Client: The site on this PTS sugar transporter subunit IIA mixes greasy leucines and methionine with arginines and histidines. How does a nanobody satisfy both kinds of surface?

Target: MDLASIIDRERCCVLNEKSKTEIIIELANSLEDFSGPQLNGGPIDIEELKKELFYREQLMSTGLGLGLAVPHVRFSGVKSPIVIAGIQPAGISDYESLDGNPVNIVIMIIVGENQHKQHIRLLSMIASRLKDNDLKQALLSAKNGDEIYSLLAGGGQLND

Starting nanobody: QVQLQESGGGLVQAGGSLRLSCAASGRISSDDAMGWFRQAPGTEREFVAAISRSNGTTYYADSVKGRFTISIDKAKNTVYLQMNSLKPEDTAVYYCAAGDFFDFLFEFLYWGQGTQVTVSS

Predicted starting complex, target first:
Amino acid sequence: MDLASIIDRERCCVLNEKSKTEIIIELANSLEDFSGPQLNGGPIDIEELKKELFYREQLMSTGLGLGLAVPHVRFSGVKSPIVIAGIQPAGISDYESLDGNPVNIVIMIIVGENQHKQHIRLLSMIASRLKDNDLKQALLSAKNGDEIYSLLAGGGQLND
Amino acid sequence: QVQLQESGGGLVQAGGSLRLSCAASGRISSDDAMGWFRQAPGTEREFVAAISRSNGTTYYADSVKGRFTISIDKAKNTVYLQMNSLKPEDTAVYYCAAGDFFDFLFEFLYWGQGTQVTVSS
Repeated sequence: MDLASIIDRERCCVLNEKSKTEIIIELANSLEDFSGPQLNGGPIDIEELKKELFYREQLMSTGLGLGLAVPHVRFSGVKSPIVIAGIQPAGISDYESLDGNPVNIVIMIIVGENQHKQHIRLLSMIASRLKDNDLKQALLSAKNGDEIYSLLAGGGQLND
Repeated sequence: QVQLQESGGGLVQAGGSLRLSCAASGRISSDDAMGWFRQAPGTEREFVAAISRSNGTTYYADSVKGRFTISIDKAKNTVYLQMNSLKPEDTAVYYCAAGDFFDFLFEFLYWGQGTQVTVSS
């Protein structure tokens, strides 16, 4: 599995200055008109998706440190992964993270309920890619979703 | 099928101590993380403490740091929560949880039935 095969150009964006709650709502709402093959039966129930995202978040913050957060959920309305990337250059200071620094990069991950192993692998891959300081700085300078997508999908040239 | 059974709850005076145990039965293939959560009436379930089996890394909620200690006995498949200097605010049903740990994230898949801890003033 590589990141380029999972990320869609249309699900990458530059975020306005907002709170953690507002950012998670904005990213979840971007799926209101989603009609991709990842759906399990019908349109995503966005209110239930938000409820489950916030339940997971309140158990333990998904702020990993080094400017990265990965809000995520296993959700019955989905049968294969959906990834949404949002970049906030100014930082989201109320997003609790392990190192106390503001979160700049938010990667929302939604998988099917029976995809736990794939979910873990995807989370690990994203965290590993975003340890690269050069990639993070490039993402923070991106002007639009197309640039964010190109940076995230272009990592296939990395050694090992 | 994994089953988690908590024990050790009860009534204790403020300032006192309790030790909670959680035994796991059955085969656990996704048990690199074990932890404790709690829920008081009218509140949402909140994180208390977690430990990684593979590297022993521990995490604690700010409200319990320095007072609670999580530990694990791998041979018995049992996780413990030593709770010292208990406060009335610690009153809750305590739930054991098990799941996976990776890159600083805990993902809990299995939950116990809960054990009541009551701290009287």

Consultant: Largely through CDR3, helped by CDR2 and the framework. Every structure here, and every gain, loss or tie, is a computational estimate rather than a measurement. Numbering is sequential along each chain, and the parent is the best design so far.

Client: Does S30D with L105Y weaken or strengthen binding?

Consultant: Weakens, by prediction. In CDR3, Tyr105 keeps leucine's contacts with target Leu64, His72 and Leu123 and adds a hydrogen bond to His72, but the binder's Asp103 and Glu107 each lose a contact. In CDR1, Asp30 loses serine's faint touch on the target. Either edit could be responsible.

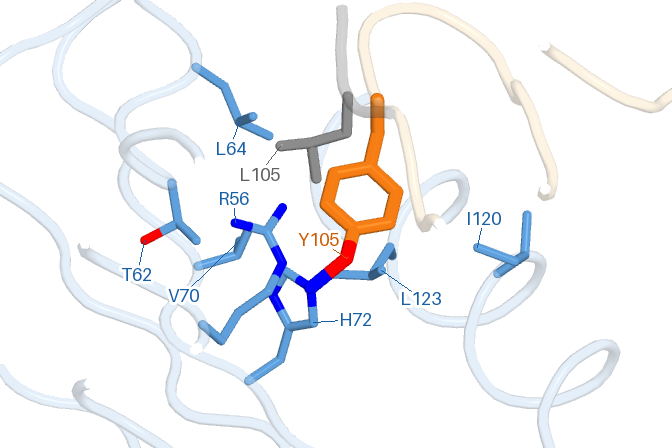
L105Y near target Leu64, His72 and Leu123, with the old side chain gray, the new orange and target residues blue. Dashes in these pictures mark polar contacts in a single prediction; the text counts only contacts that most of the models share.

Client: After F102H and F104Q, does it bind more or less avidly?

Consultant: More avidly, the predictions suggest, so this becomes the parent. His102 stays against target Ile120, giving up Leu123 for a hydrogen bond to Ser124, while Gln104 still meets Leu98. The binder's Asp103 loses its salt bridge to target Lys131 but gains contact with Ser124. Polar side chains may suit this partly polar edge.

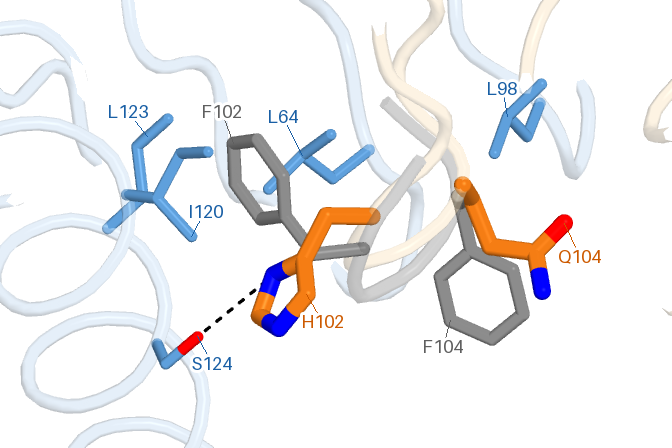
F102H and F104Q with target Leu98, Ile120, Leu123 and Ser124.

Client: Which direction does binding move with D100S and L109Q?

Consultant: Downward, as modelled. Asp100 hydrogen-bonds to target His116, whereas the shorter serine only grazes it. Gln109 keeps leucine's contact with His116 and adds a hydrogen bond, which seemingly cannot compensate.

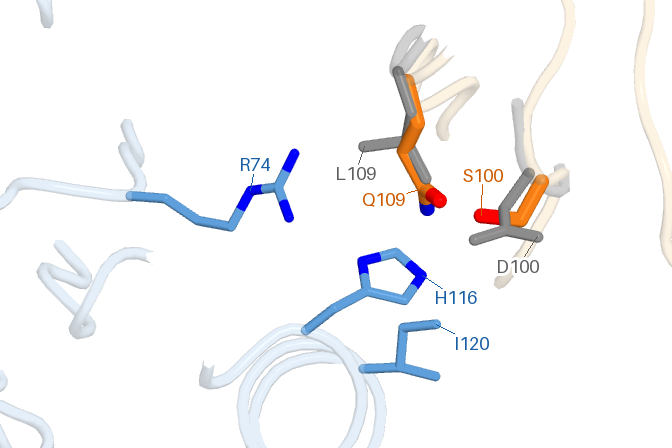
D100S and L109Q with target Arg74, His116 and Ile120.

Client: Do S30T and L109S weaken or strengthen it?

Consultant: They weaken predicted binding. Neither residue at position 30 has a steady contact, but Ser109 gives up leucine's hold on target His116 and merely brushes Arg74. I suspect the lost bulk.

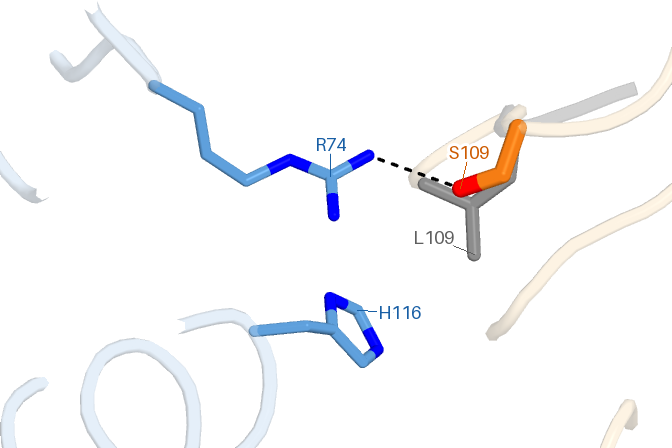
L109S with target Arg74 and His116.

Client: More or less avid after D103E and E107D?

Consultant: More avid, by computation, and both carry forward. Where Asp103 meets only target Ser124, the longer Glu103 lies along Leu123, Ser124 and Ala127 of that helix. Asp107, though shorter, preserves the salt bridge to target Arg56 and hydrogen bond to His72. The broader helix contact may explain the gain.

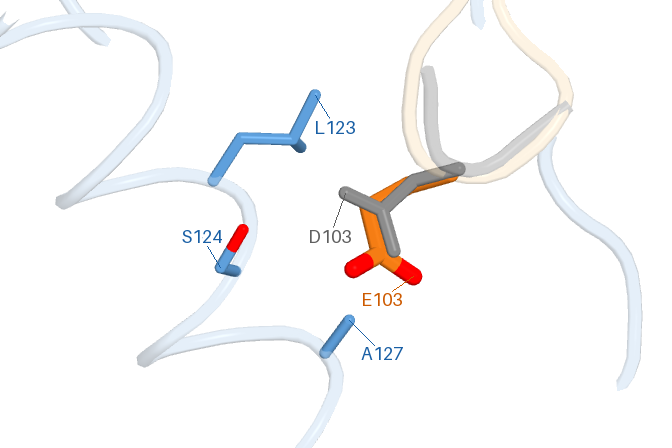
D103E with target Leu123, Ser124 and Ala127.

Client: Where does binding go with Y59G and E103R?

Consultant: Sharply downward in the prediction, with no dependable binding arrangement to inspect. Glycine removes the CDR2 ring that touches target Met60, and arginine reverses the charge beside the helix. Either could be damaging.

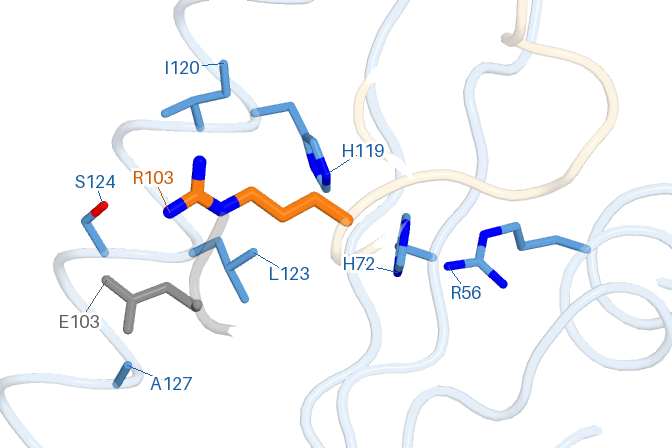
E103R laid onto the parent's pose, near target Leu123, Ser124 and Ala127.

Client: Do E103H and L109W weaken or strengthen binding?

Consultant: Neither; predicted binding is steady, and the parent stays. His103 loses target Leu123 but keeps Ala127 and hydrogen-bonds to Ser124. Trp109 rests against target Arg74, as leucine does in this parent.

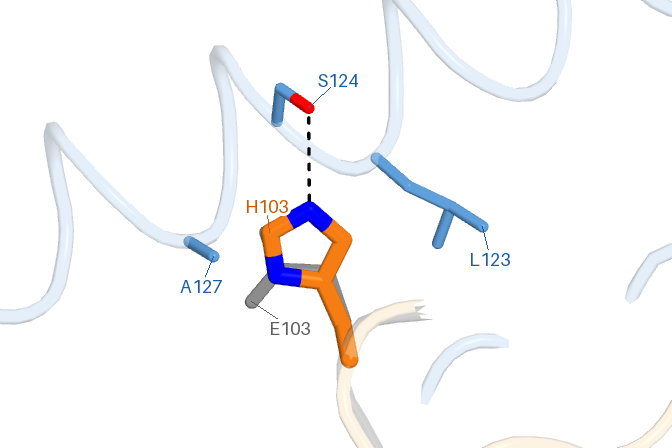
E103H with target Leu123, Ser124 and Ala127.

Client: Is it more or less avid after M34L and Q104G?

Consultant: Apparently neither; modelled binding looks unchanged, so neither is kept. Position 34 in CDR1 has no steady contact either way. Gly104 nearly lets go of target Leu98, suggesting that glutamine's contact is dispensable, although the binder's Leu109 gains one with target His116.

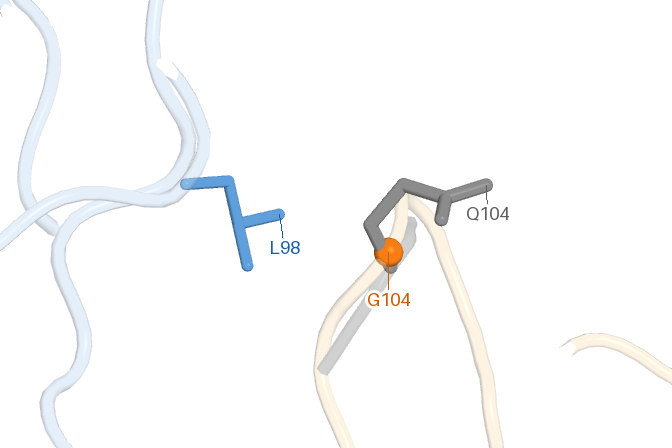
Q104G with target Leu98.

Client: Which way does it move with D32N and L109Y?

Consultant: Upward, by prediction, giving a new parent. Position 32 in CDR1 has no steady contact before or after, and Tyr109 meets target Arg74 as leucine does. An aromatic face can suit arginine's flat, charged group, but tryptophan brings no gain in its mutant, and the contacts leave this improvement unexplained.

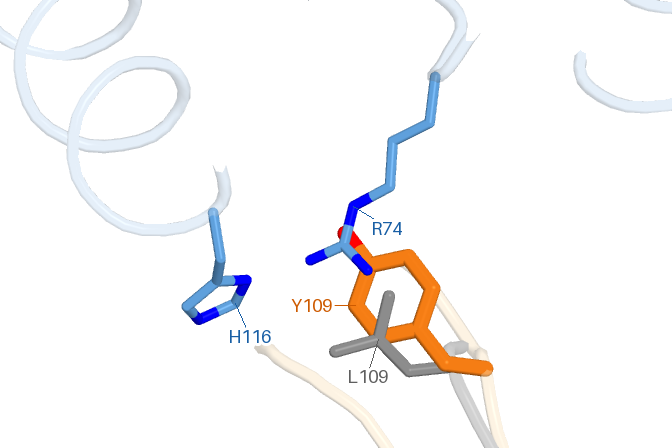
L109Y with target Arg74 and His116.

Client: Do F101Y and F108W weaken or strengthen it?

Consultant: Neither, as computed, so the parent stands. Position 101 still lacks a steady contact. Trp108 settles against target Met60, which phenylalanine only skims, while contact with target His116 is gained by Tyr109 and partly lost by Asp100.

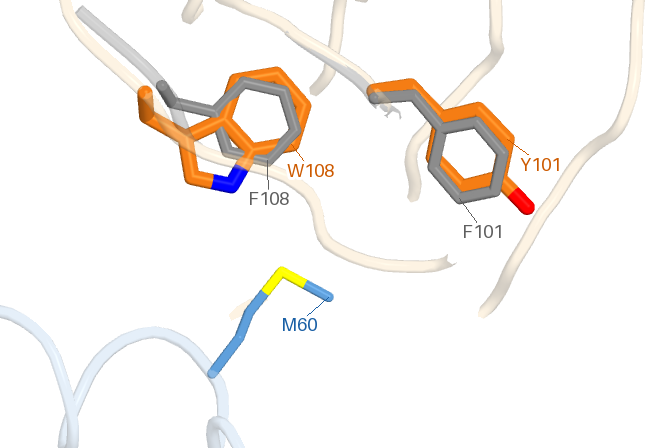
F101Y and F108W with target Met60.

Client: More or less avid after Y59H and F108Y?

Consultant: Much less avid, the predictions suggest. Tyr59 spans target Met60 and Leu98; the smaller, more polar histidine reaches only Met60. Tyr108 loses even phenylalanine's slight touch on Met60. Both may leave this greasy patch less well covered.

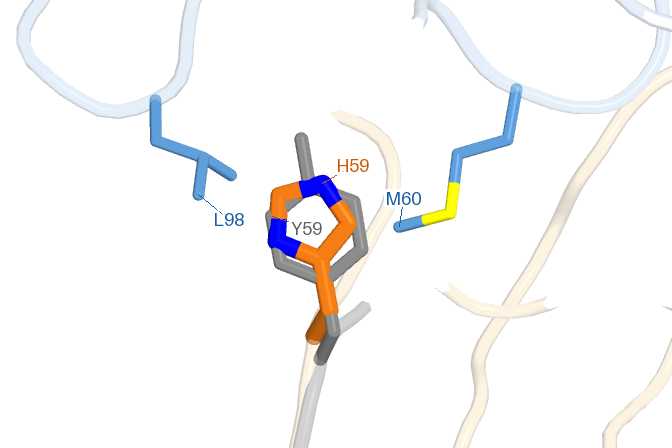
Y59H with target Met60 and Leu98.

Client: Which direction with S52I and Q104I?

Consultant: Steeply downward, as modelled. Position 52 in CDR2 has no steady contact either way. Ile104 leaves target Leu98 for Val70 and Leu123, and the binder's Glu103 loses Leu123 and Ser124. The branched hydrophobe may rearrange the loop, though Ile52 could also disturb the binder.

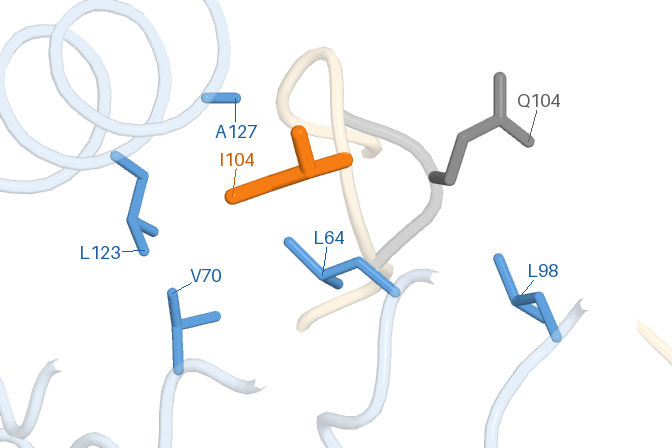
Q104I with target Val70, Leu98 and Leu123.

Client: Do D107L and Y109E weaken or strengthen binding?

Consultant: They greatly weaken predicted binding, and no reliable pose emerges. Leucine cannot replace Asp107's salt bridge to target Arg56 or hydrogen bond to His72. Glutamate removes the ring beside target Arg74, and its complementary charge does not rescue the pair.

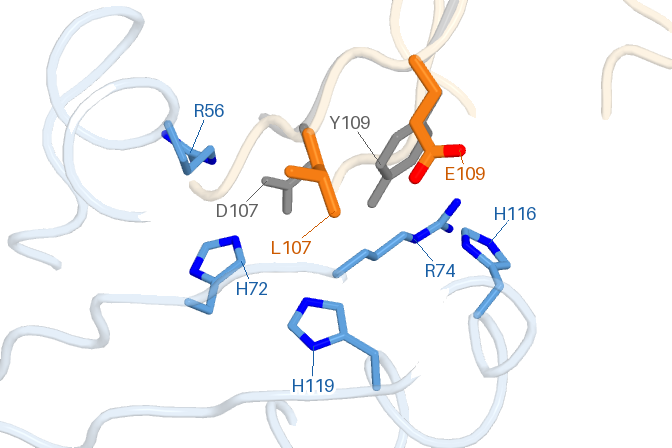
D107L and Y109E laid onto the parent's pose, near target Arg56, His72 and Arg74.

Client: More or less avid after L105M and F106Q?

Consultant: Far less avid, by computation. Met105 keeps leucine's contacts with target Thr62, Leu64, Val70 and Leu123, adding His72. Gln106 keeps the backbone hydrogen bond to target Arg56 and the Met60 contact, but an amide is probably a poorer partner for methionine than a ring. The binder's Glu103 also loses target Leu123 and its Ser124 hydrogen bond.

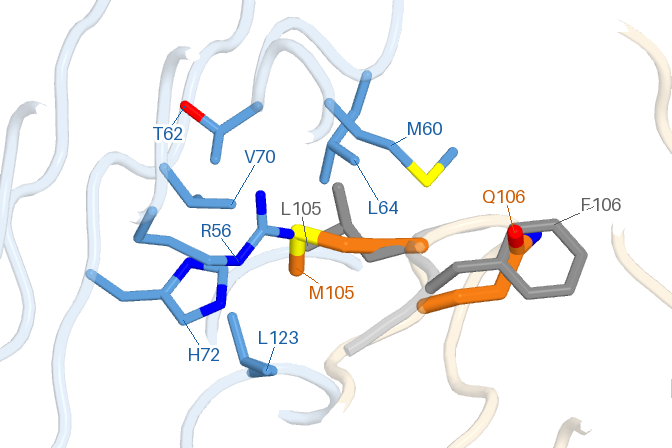
L105M and F106Q with target Arg56, Met60, Leu64, Val70 and Leu123.

Client: Where does binding go with E103H and F108Y?

Consultant: Far downward, by prediction. His103 loses target Leu123 and the Ser124 hydrogen bond, and Tyr108 again leaves Met60. Since E103H appears in a neutral mutant and F108Y in two large losses, I suspect the tyrosine, though neither is tested alone.

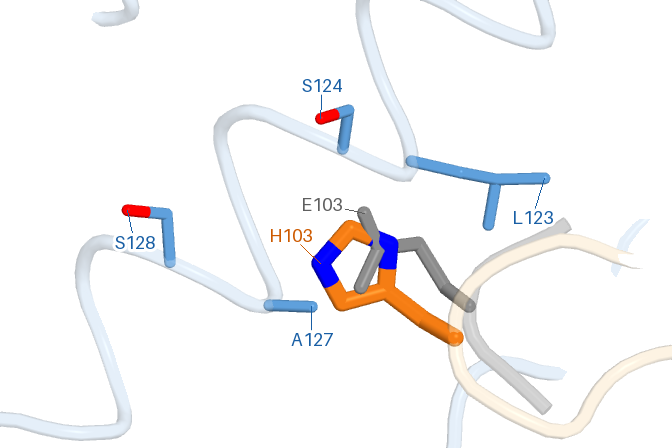
E103H with target Leu123, Ser124 and Ala127.

Client: Do F106Y and Y109S weaken or strengthen it?

Consultant: They weaken predicted binding severely, leaving no trustworthy pose. Tyr106 adds a hydroxyl to the ring that meets target Met60, and Ser109 removes the ring against Arg74. This fits serine's earlier showing at 109, without clearing Tyr106.

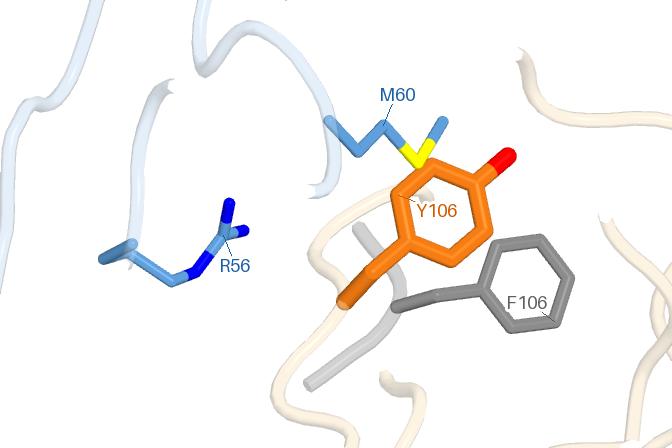
F106Y laid onto the parent's pose, near target Arg56 and Met60.

Client: Which design is best overall?

Consultant: The one carrying D32N, F102H, D103E, F104Q, E107D and L109Y. Its predicted binding is far better than the start's, with moderate confidence in the interface.

Final nanobody: QVQLQESGGGLVQAGGSLRLSCAASGRISSDNAMGWFRQAPGTEREFVAAISRSNGTTYYADSVKGRFTISIDKAKNTVYLQMNSLKPEDTAVYYCAAGDFHEQLFDFYYWGQGTQVTVSS

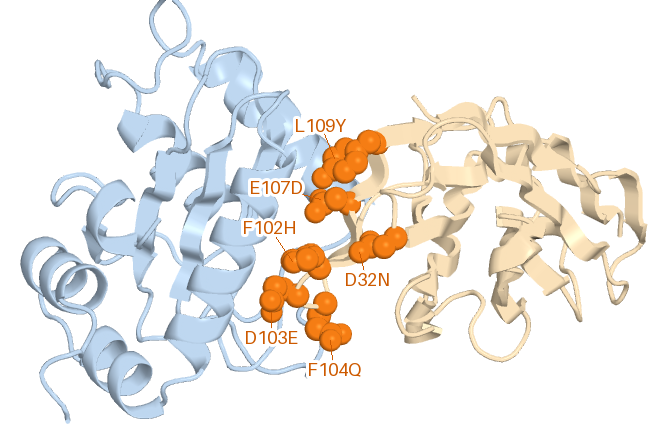
The final complex, with the target pale blue, the binder pale orange and side chains differing from the start as orange spheres.

Client: What does this target want from a binder?

Consultant: The predictions favor a hydrophobic center with polar edges. The binder's Leu105 sits among target Leu64, Val70 and Leu123, while Phe47, Tyr59 and Phe106 cover target Met60, and framework Phe37 and Trp111 meet target Leu59. Around them, they favor acids at 107 for target Arg56 and His72, at 100 for His116 and at 103 along the Ser124 helix, plus histidine at 102, glutamine at 104 and tyrosine at 109 against Arg74.

Because edits come in pairs, individual blame is uncertain. Still, the predictions argue against shrinking 59 or 109, removing the acids at 100 or 107, making 106 more polar, and placing arginine at 103, isoleucine at 104 or tyrosine at 108.